Side-chain variants of a minibinder against an Actinomycetota thioredoxin family protein

The site on this thioredoxin family protein from Actinomycetota posed a mixed chemical problem. Built largely of loops, it presented nonpolar side chains to be covered, backbone groups needing hydrogen-bond partners, and charged residues on the adjoining helices.

Target sequence: MEITLQYFDGCPNWTTVERQLTELISGRPDLTLRRELVATAEQAERIGFRGSPSILVDGIDPFAYPNAPVGLACRIYATPAGPAGAPTKAQLREVLGDV

Starting sequence of the 94-residue binder: MNAFEKYGIKAWATENKKGGYMVHVEFPIPNPSPGDDNYIPESNQQSLYVWVPLPDKKKLSKKERRELIAKAIEKQRPRIDMVIEYREKQEQQQ

This is the structural model for those sequences.
């Protein structure tokens, strides 16, 4: 199972998600982490980038919601504690599944 | 009072060193504490950053900057509305 972390370097939240993903995949040989920098507005439109950070599990965004804007922007996630710039670690664990 | 004034949502633009402008939309949402599931220590979760690329080194007038900010807010409205709806639900629960 391949995990892709898509990010825009203008939004700082991706570094926290990268660290949490690295921790969560530790000892999980079934999981791999790939990073994908989204560097231009044209690239963001071409790939349908819905803000930084985005997390794809085998190419599918498990946090997708309708009408999320496409472009070089930060993303807002709904969490149990309210809106945030990233999912919680528990939400990340859930989308990674158990072995 | 509109939702921006009611919830203290502010927006401004700064020049991006790589060209164009970065639009900031600031939300007064507290950072989570260490140990919380949604704790993000390097996060600026009180702000959206939106990069608006412009022709090489173009500098905007004050009026043009206000128009750029308004357009960025319009495009980001679904994200802004997530925050507004959260704040409105909190008020209804009090």
């Amino acid at each position: 199972m391949e995990i892709t972390l898509q990010y825009f370097d203008g939004c700082p939240n991706w570094t926290t998600v990268e660290r949490q993903l690295t921790e969560l995949i530790s000892g999980r040989p079934d999981l791999t982490l790939r990073r994908e920098l989204v560097a231009t507005a044209e690239q963001a439109e071409r790939i349908g980038f819905r803000g930084s950070p985005s997390i794809l599990v085998d190419g599918i965004d498990p946090f997708a919601y309708p009408n999320a804007p496409v472009g070089l922007a930060c993303r807002i996630y709904a969490t149990p504690a309210g809106p945030a710039g990233a999912p919680t670690k528990a939400q990340l664990r859930e989308v990674l599944g158990d072995v | 009072m509109n939702a921006f004034e009611k919830y203290g949502i502010k927006a401004w633009a700064t020049e991006n060193k790589k060209g164009g402008y970065m639009v900031h939309v600031e939300f007064p949402i507290p950072n989570p504490s260490p140990g919380d599931d949604n704790y993000i220590p390097e996060s600026n979760q009180q702000s959206l950053y939106v990069w608006v690329p412009l022709p090489d080194k173009k500098k905007l007038s004050k009026k043009e900057r206000r128009e750029l900010i308004a357009k960025a807010i319009e495009k980001q409205r679904p994200r802004i509305d997530m925050v507004i709806e959260y704040r409105e639900k909190q008020e209804q629960q009090q």

All structures and outcomes described here were computed, and none was confirmed by experiment.

In the starting design, binder Tyr49 and Trp51, on the third strand, made backbone hydrogen bonds with target Cys74 and Leu72. The binder's second helix lay across target Pro69, Ile76 and Pro83, and a binder loop reached target Thr16 and Arg19. Each variant was made from the working design, meaning the best binder up to that point, and compared with it. All mutations were in the binder, and they were carried forward only when the variant came out ahead.

(1) Ile40Pro replaced a loop residue that rested against target Thr16 and Ala86. Predicted affinity was about the same. The proline had no lasting contact with the target, which suggested that the isoleucine's packing contributed little in this setting.

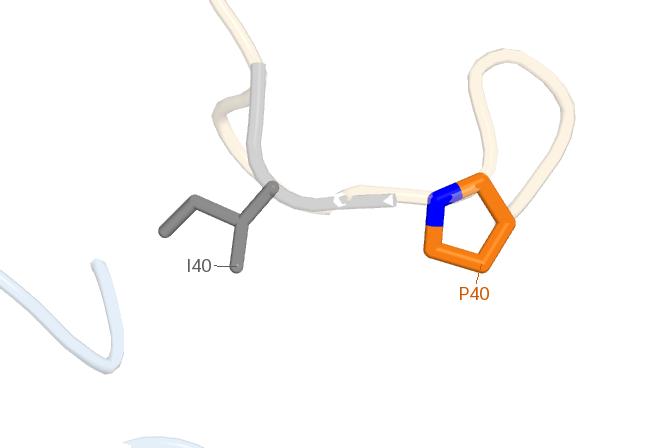
Ile40Pro, with the old binder laid onto the new pose and no target residue near enough to draw; close-ups show the old side chain in gray, the new one in orange and target residues in blue. Each close-up shows one of several predicted models, with close polar atoms joined by dashes; the discussion ignores those that don't recur across predictions.

(2) Pro41Arg altered the next loop residue, which only grazed target Thr16. The variant came out level in the prediction. Arginine brushed target Pro12 and Asn13 but formed no salt bridge, so its charge apparently found no useful partner.

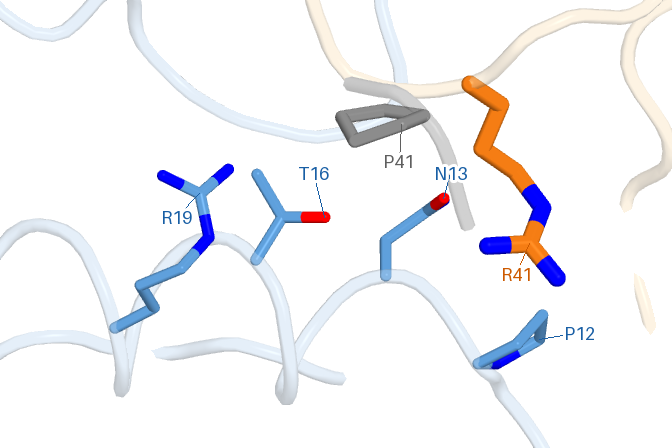
Pro41Arg beside target Pro12, Asn13, Thr16 and Arg19.

(3) Lys18Arg, Glu42Asp, Tyr49Met and Pro53Ala were made together. In the binder's loops, Lys18 had no steady partner, Glu42 bonded to target Thr16 and Arg19, and Pro53 touched target Ala41; strand residue Tyr49 covered target Cys11, Pro12 and Cys74. Predicted affinity was essentially unchanged. Arg18 and Ala53 stayed clear of the target, but Asp42 kept the salt bridge to target Arg19, and Met49 kept the packing and backbone hydrogen bond with target Cys74. These surviving interactions may have mattered more than those lost.

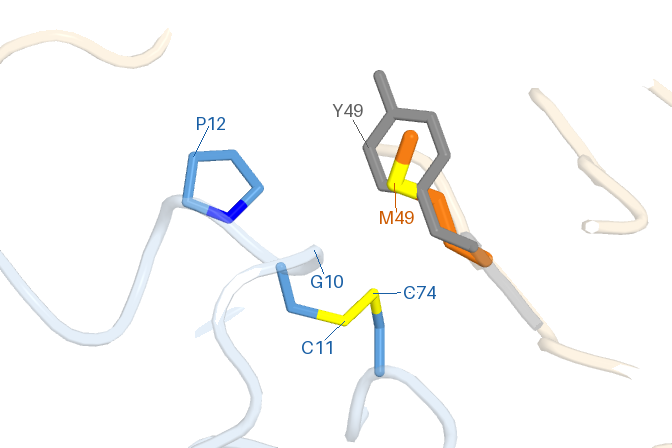
Tyr49Met with target Gly10, Cys11, Pro12 and Cys74.

(4) Leu48Met changed a third-strand residue lying against target Cys74 and Ile76. The result was neither a better nor a poorer predicted binder. Methionine retained only the Cys74 contact, and binder Tyr49 lost touch with target Cys11. A nonpolar side chain of similar size seemed an adequate substitute.

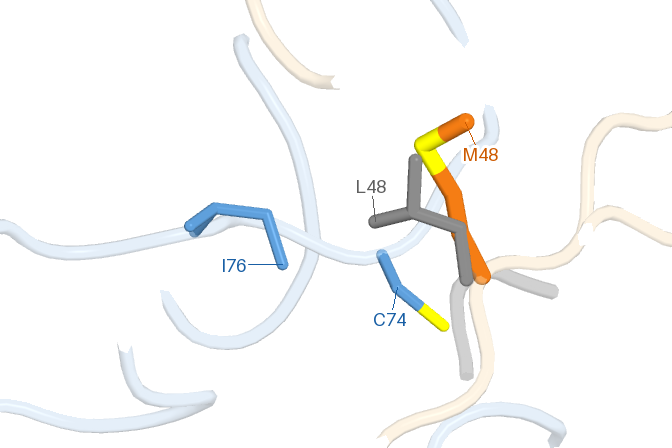
Leu48Met next to target Cys74 and Ile76.

(5) Asp37Asn, Asn38Leu, Leu48Glu and Trp51Ile were combined. In the loop, binder Asp37 grazed target Thr88 and Lys89, and Asn38 leaned on that threonine; on the strand, Leu48 met target Cys74 and Ile76, and Trp51 met target Phe8 and Leu72. Predicted affinity was lower. The binder shifted, both mutated loop residues disengaged, and the backbone hydrogen bonds to target Leu72 and Cys74 disappeared. Glu48 bonded to the backbone of target Gly85, while Ile51 touched target Phe8 and Cys74. Disrupted strand pairing was a plausible cause, though no single mutation could be blamed.

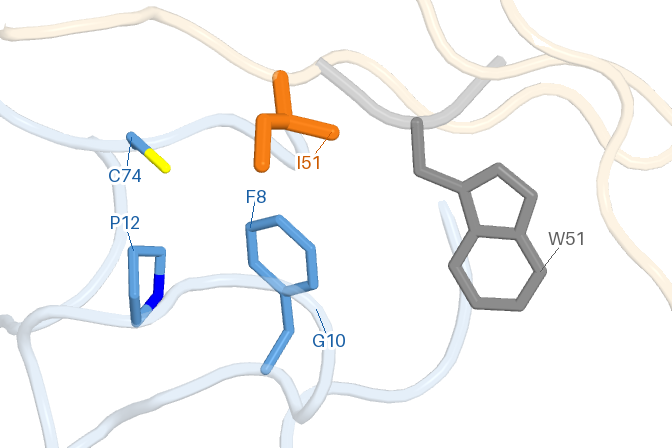
Trp51Ile with target Phe8, Gly10, Pro12 and Cys74, the old binder laid onto the new pose.

(6) Asn16Tyr placed an aromatic ring on the first strand, where asparagine had made no steady target contact. The variant came out ahead in the prediction and became the working design. Tyr16 lightly touched target Asp9 and Gly10. Binder Met22 gained contact with target Gly10 and binder Met82 with target Tyr77, while Tyr49 lost target Cys11. With so little direct contact, the benefit may have come partly from improved packing elsewhere.

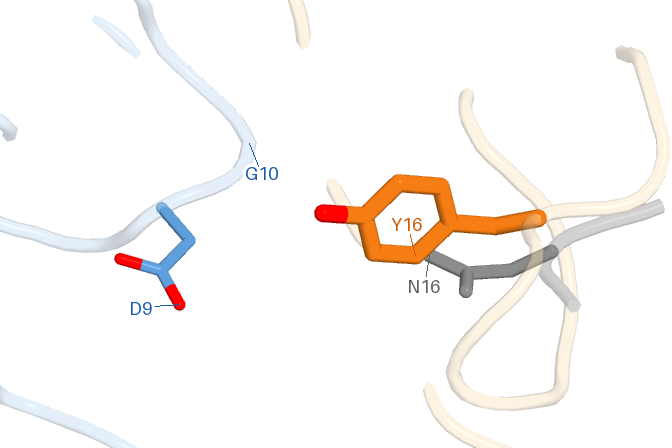
Asn16Tyr near target Asp9 and Gly10.

(7) Arg79Asp reversed a charge on the second helix. The arginine had hydrogen-bonded to the backbone of target Arg50, Pro69 and Cys74 and lain against target Pro69, Arg75 and Ile76. Predicted affinity remained about level. Asp79 bonded to target Tyr65 and the Ile76 backbone, and binder Gln76 settled against target Pro69, so new interactions probably compensated for the old ones.

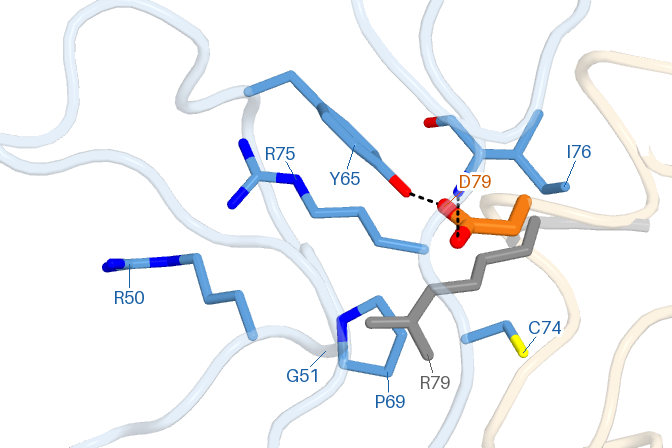
Arg79Asp among target Arg50, Tyr65, Pro69, Cys74, Arg75 and Ile76.

(8) Gln76Met replaced a polar residue of the same helix that skimmed target Pro69 and Ala73. This was a poorer predicted binder. Methionine packed more fully against both residues, and binder Ile40 and Glu42 gained contacts with target Thr16, but Met22 lost target Gly10 and Lys75 lost target Pro69. These mixed changes did not clearly explain the decline.

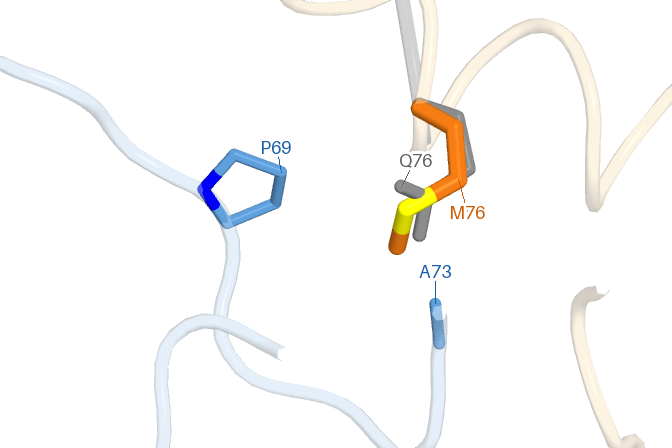
Gln76Met with target Pro69 and Ala73.

(9) Gln76Tyr exchanged that same glutamine, with its faint contacts to target Pro69 and Ala73, for an aromatic residue. The prediction showed no appreciable change. Tyrosine packed against both residues, as methionine had, suggesting that covering this patch more closely was not in itself an advantage.

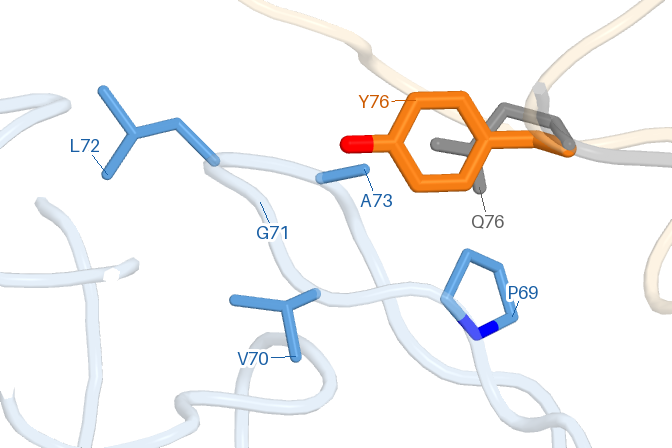
Gln76Tyr alongside target Pro69, Val70, Gly71, Leu72 and Ala73.

(10) Met82Val shortened a second-helix side chain that spanned target Tyr65, Ile76, Tyr77 and Ala78. The variant came out behind in the prediction. Valine reached only target Ile76, and binder Lys75 and Arg79 also lost packing. A short, branched side chain probably could not fill this largely nonpolar patch as flexible methionine did.

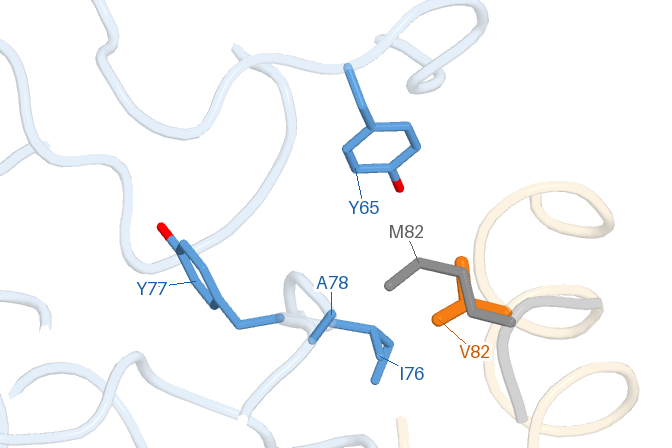
Met82Val with target Tyr65, Ile76, Tyr77 and Ala78.

(11) Phe27Tyr, Ile40Pro, Pro41Phe and Trp51Val were introduced together. Binder Phe27, on the second strand, touched target Ile76, and Trp51 touched target Phe8 and Leu72; loop residues Ile40 and Pro41 had no steady partners in the working design. Predicted affinity was higher, and all four mutations were carried forward. Tyr27 and Val51 preserved the earlier contacts, including the backbone bond to target Leu72. Pro40 now met target Thr16, Phe41 met target Asn13 and Ala86, and binder Asp37 bonded to target Arg19 and Gln20, although it also neared the like charge of target Glu23. Closer engagement of the loop was a likely reason, but this variant did not separate the mutations' contributions.

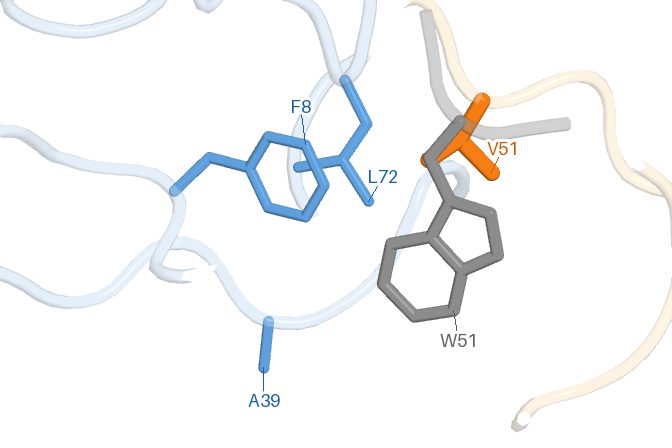
Trp51Val beside target Phe8, Ala39 and Leu72.

(12) Gln46Trp enlarged a third-strand residue in glancing contact with target Pro83, Ala84 and Gly85. Predicted affinity was far lower. Tryptophan lay against target Ile76 and Pro83, while binder Tyr27 and Ile29 lost their respective contacts with those residues and Met22 lost target Phe8. The bulky ring appeared to displace existing packing, a cost that a new salt bridge from binder Lys18 to target Asp9 did not offset.

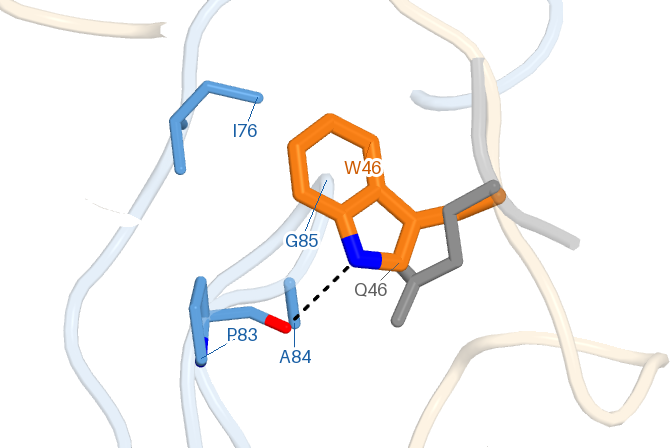
Gln46Trp with target Ile76, Pro83, Ala84 and Gly85.

(13) Met82Val was made in the updated working design, where methionine still covered target Tyr65, Ile76, Tyr77 and Ala78. It gave a much poorer predicted binder. Valine touched target Ile76, Ala78 and Pro83 but neither tyrosine, and binder Tyr39, Lys75 and Arg79 each lost a contact. As in variant 10, side-chain reach seemed important, and valine's low preference for helices may have added to the cost.

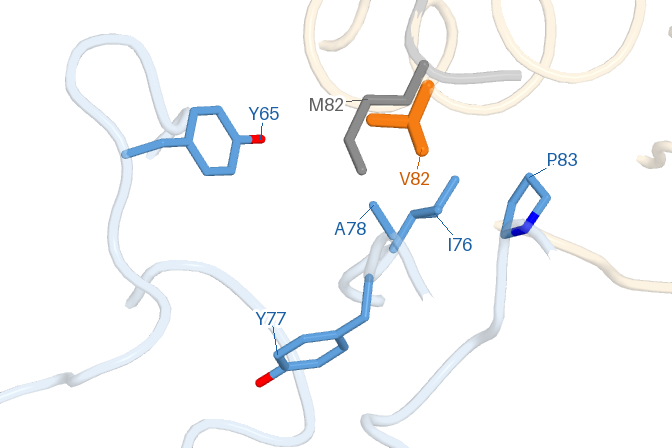
Met82Val among target Tyr65, Ile76, Tyr77, Ala78 and Pro83.

(14) Arg79Glu put an acid in place of the helix arginine that bonded to the backbone of target Arg50, Pro69 and Cys74. The variant was about even with the working design in the prediction. Glutamate kept the packing against target Pro69, Arg75 and Ile76 and, like aspartate, bonded to the Ile76 backbone. Because backbone offers both donors and acceptors, this target loop could probably accommodate either charge.

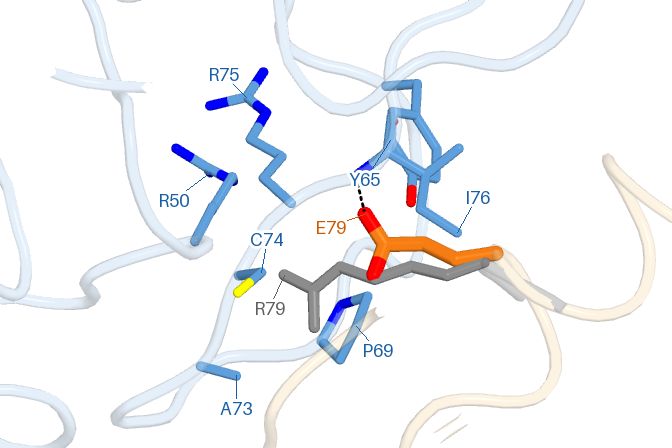
Arg79Glu with target Arg50, Tyr65, Pro69, Cys74, Arg75 and Ile76.

(15) Phe41Thr substituted a small polar residue for the loop ring resting on target Asn13 and Ala86. It came out far behind in the prediction. Threonine made no persistent contact, binder Asp37 lost its bonds to target Gln20 and Lys89, and Met22 lost target Phe8. The phenyl ring had probably helped anchor the loop.

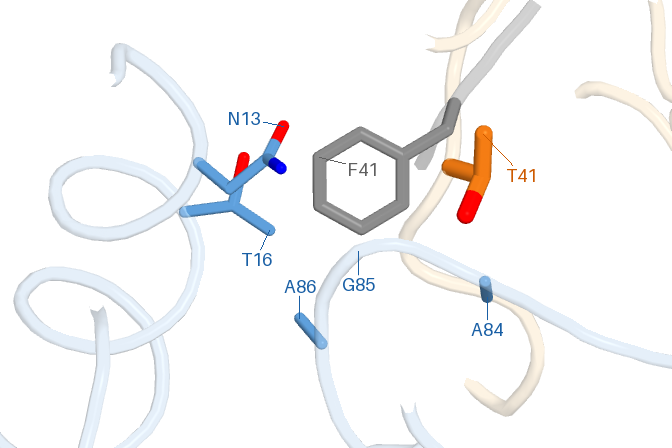
Phe41Thr near target Asn13, Thr16, Ala84, Gly85 and Ala86.

(16) Phe41Tyr added a hydroxyl to the same ring, which sat against target Asn13 and Ala86. Predicted affinity was much lower. Tyrosine had no stable hold on the target, and binder Asp37 lost its bonds to target Arg19 and Gln20. The hydroxyl may have lacked room or a partner where the ring had sat; being aromatic was apparently not enough.

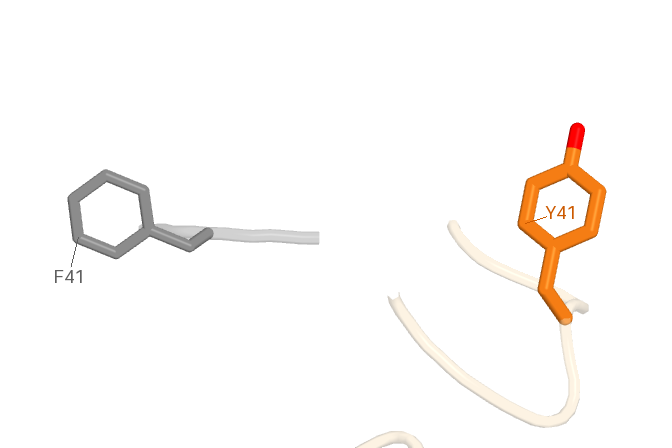
Phe41Tyr, with the old binder laid onto the new pose and no target residue close enough to draw.

(17) Tyr16Phe removed the hydroxyl from a first-strand residue that by then lay against target Phe8. The variant was a far poorer predicted binder. Phenylalanine kept that contact, but binder Tyr39 lost target Ala81 and Thr88, and binder Tyr86 also lost its packing against Ala81. The hydroxyl had shown no hydrogen bond to the target, so the local contacts did not explain the large effect.

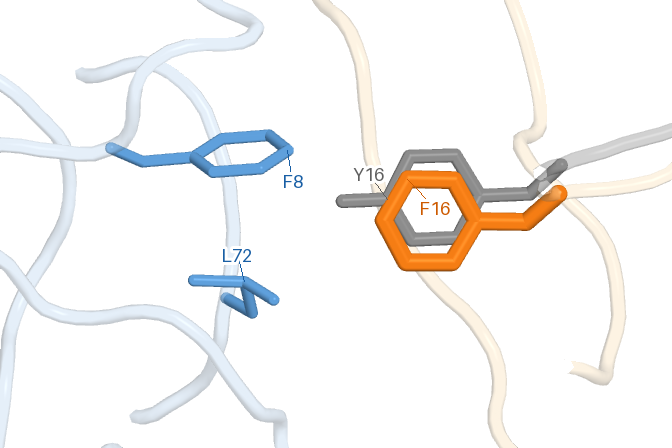
Tyr16Phe with target Phe8 and Leu72.

(18) Ser47Thr added a methyl group to a third-strand residue at the fringe of target Cys74. Predicted affinity was higher, and the mutation was kept. Threonine still made only marginal contact. Elsewhere, binder Asp36 gained a salt bridge, a backbone hydrogen bond and packing with target Lys89, as Asp37 released target Arg19 and Gln20 and Pro32 left target Ala81. Threonine favors strands and may have steadied the binder, but any such benefit was indirect.

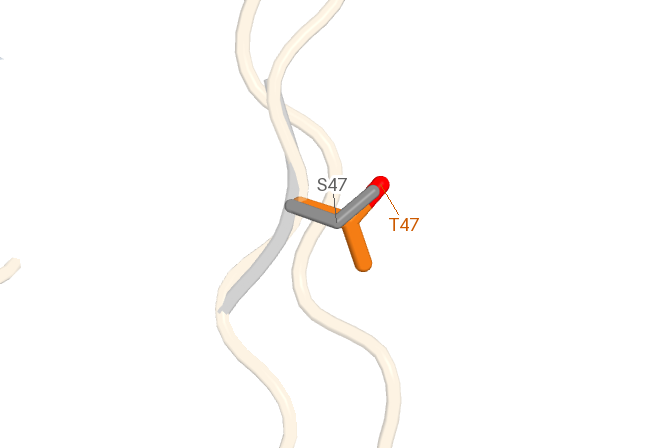
Ser47Thr, with no target residue near enough to be shown.

Variant 18 was the best design overall and a far better predicted binder than the start, with a confidently modelled interface. It carried Asn16Tyr, Phe27Tyr, Ile40Pro, Pro41Phe, Ser47Thr and Trp51Val.

Final sequence: MNAFEKYGIKAWATEYKKGGYMVHVEYPIPNPSPGDDNYPFESNQQTLYVVVPLPDKKKLSKKERRELIAKAIEKQRPRIDMVIEYREKQEQQQ

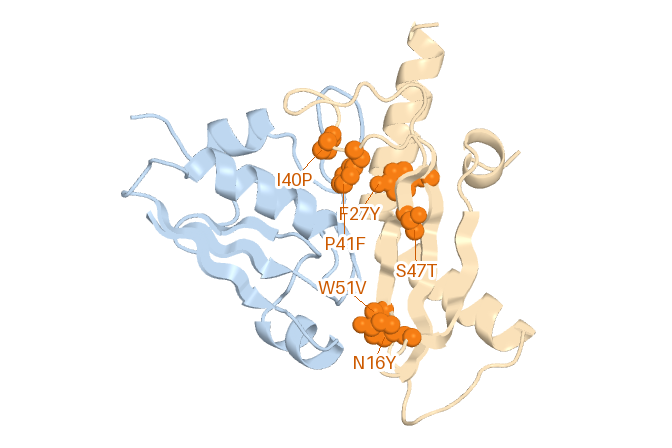
The whole final complex, with the target in pale blue, the binder in pale orange and side chains that differ from the start as orange spheres.

For this target, the predictions favored a binder strand that paired through the backbone of positions 49 and 51 with target Cys74 and Leu72, with threonine at 47 and a nonpolar residue at 48. Valine sufficed at 51. On the helix, they favored the long nonpolar Met82 over target Ile76, Tyr77 and Ala78, while binder Tyr27, Ile29, Val83 and Tyr86 completed the cover of target Ile76 and Pro83. Binder position 79 accepted either charge, with each side chain tried bonding to the target backbone. The aromatic preferences were specific: tyrosine at binder position 16, and phenylalanine at 41 against target Asn13, Thr16 and Ala86. Acidic binder residues at 36 and 37 faced target Arg19, Lys89 and Arg93, although their contribution was not isolated.

The predictions disfavored valine at binder position 82, tryptophan at 46, methionine at 76, threonine or tyrosine at 41, phenylalanine at 16, and a combination of mutations that broke the strand pairing. Added contact at one position was no assurance of higher predicted affinity, particularly when existing packing was lost in exchange.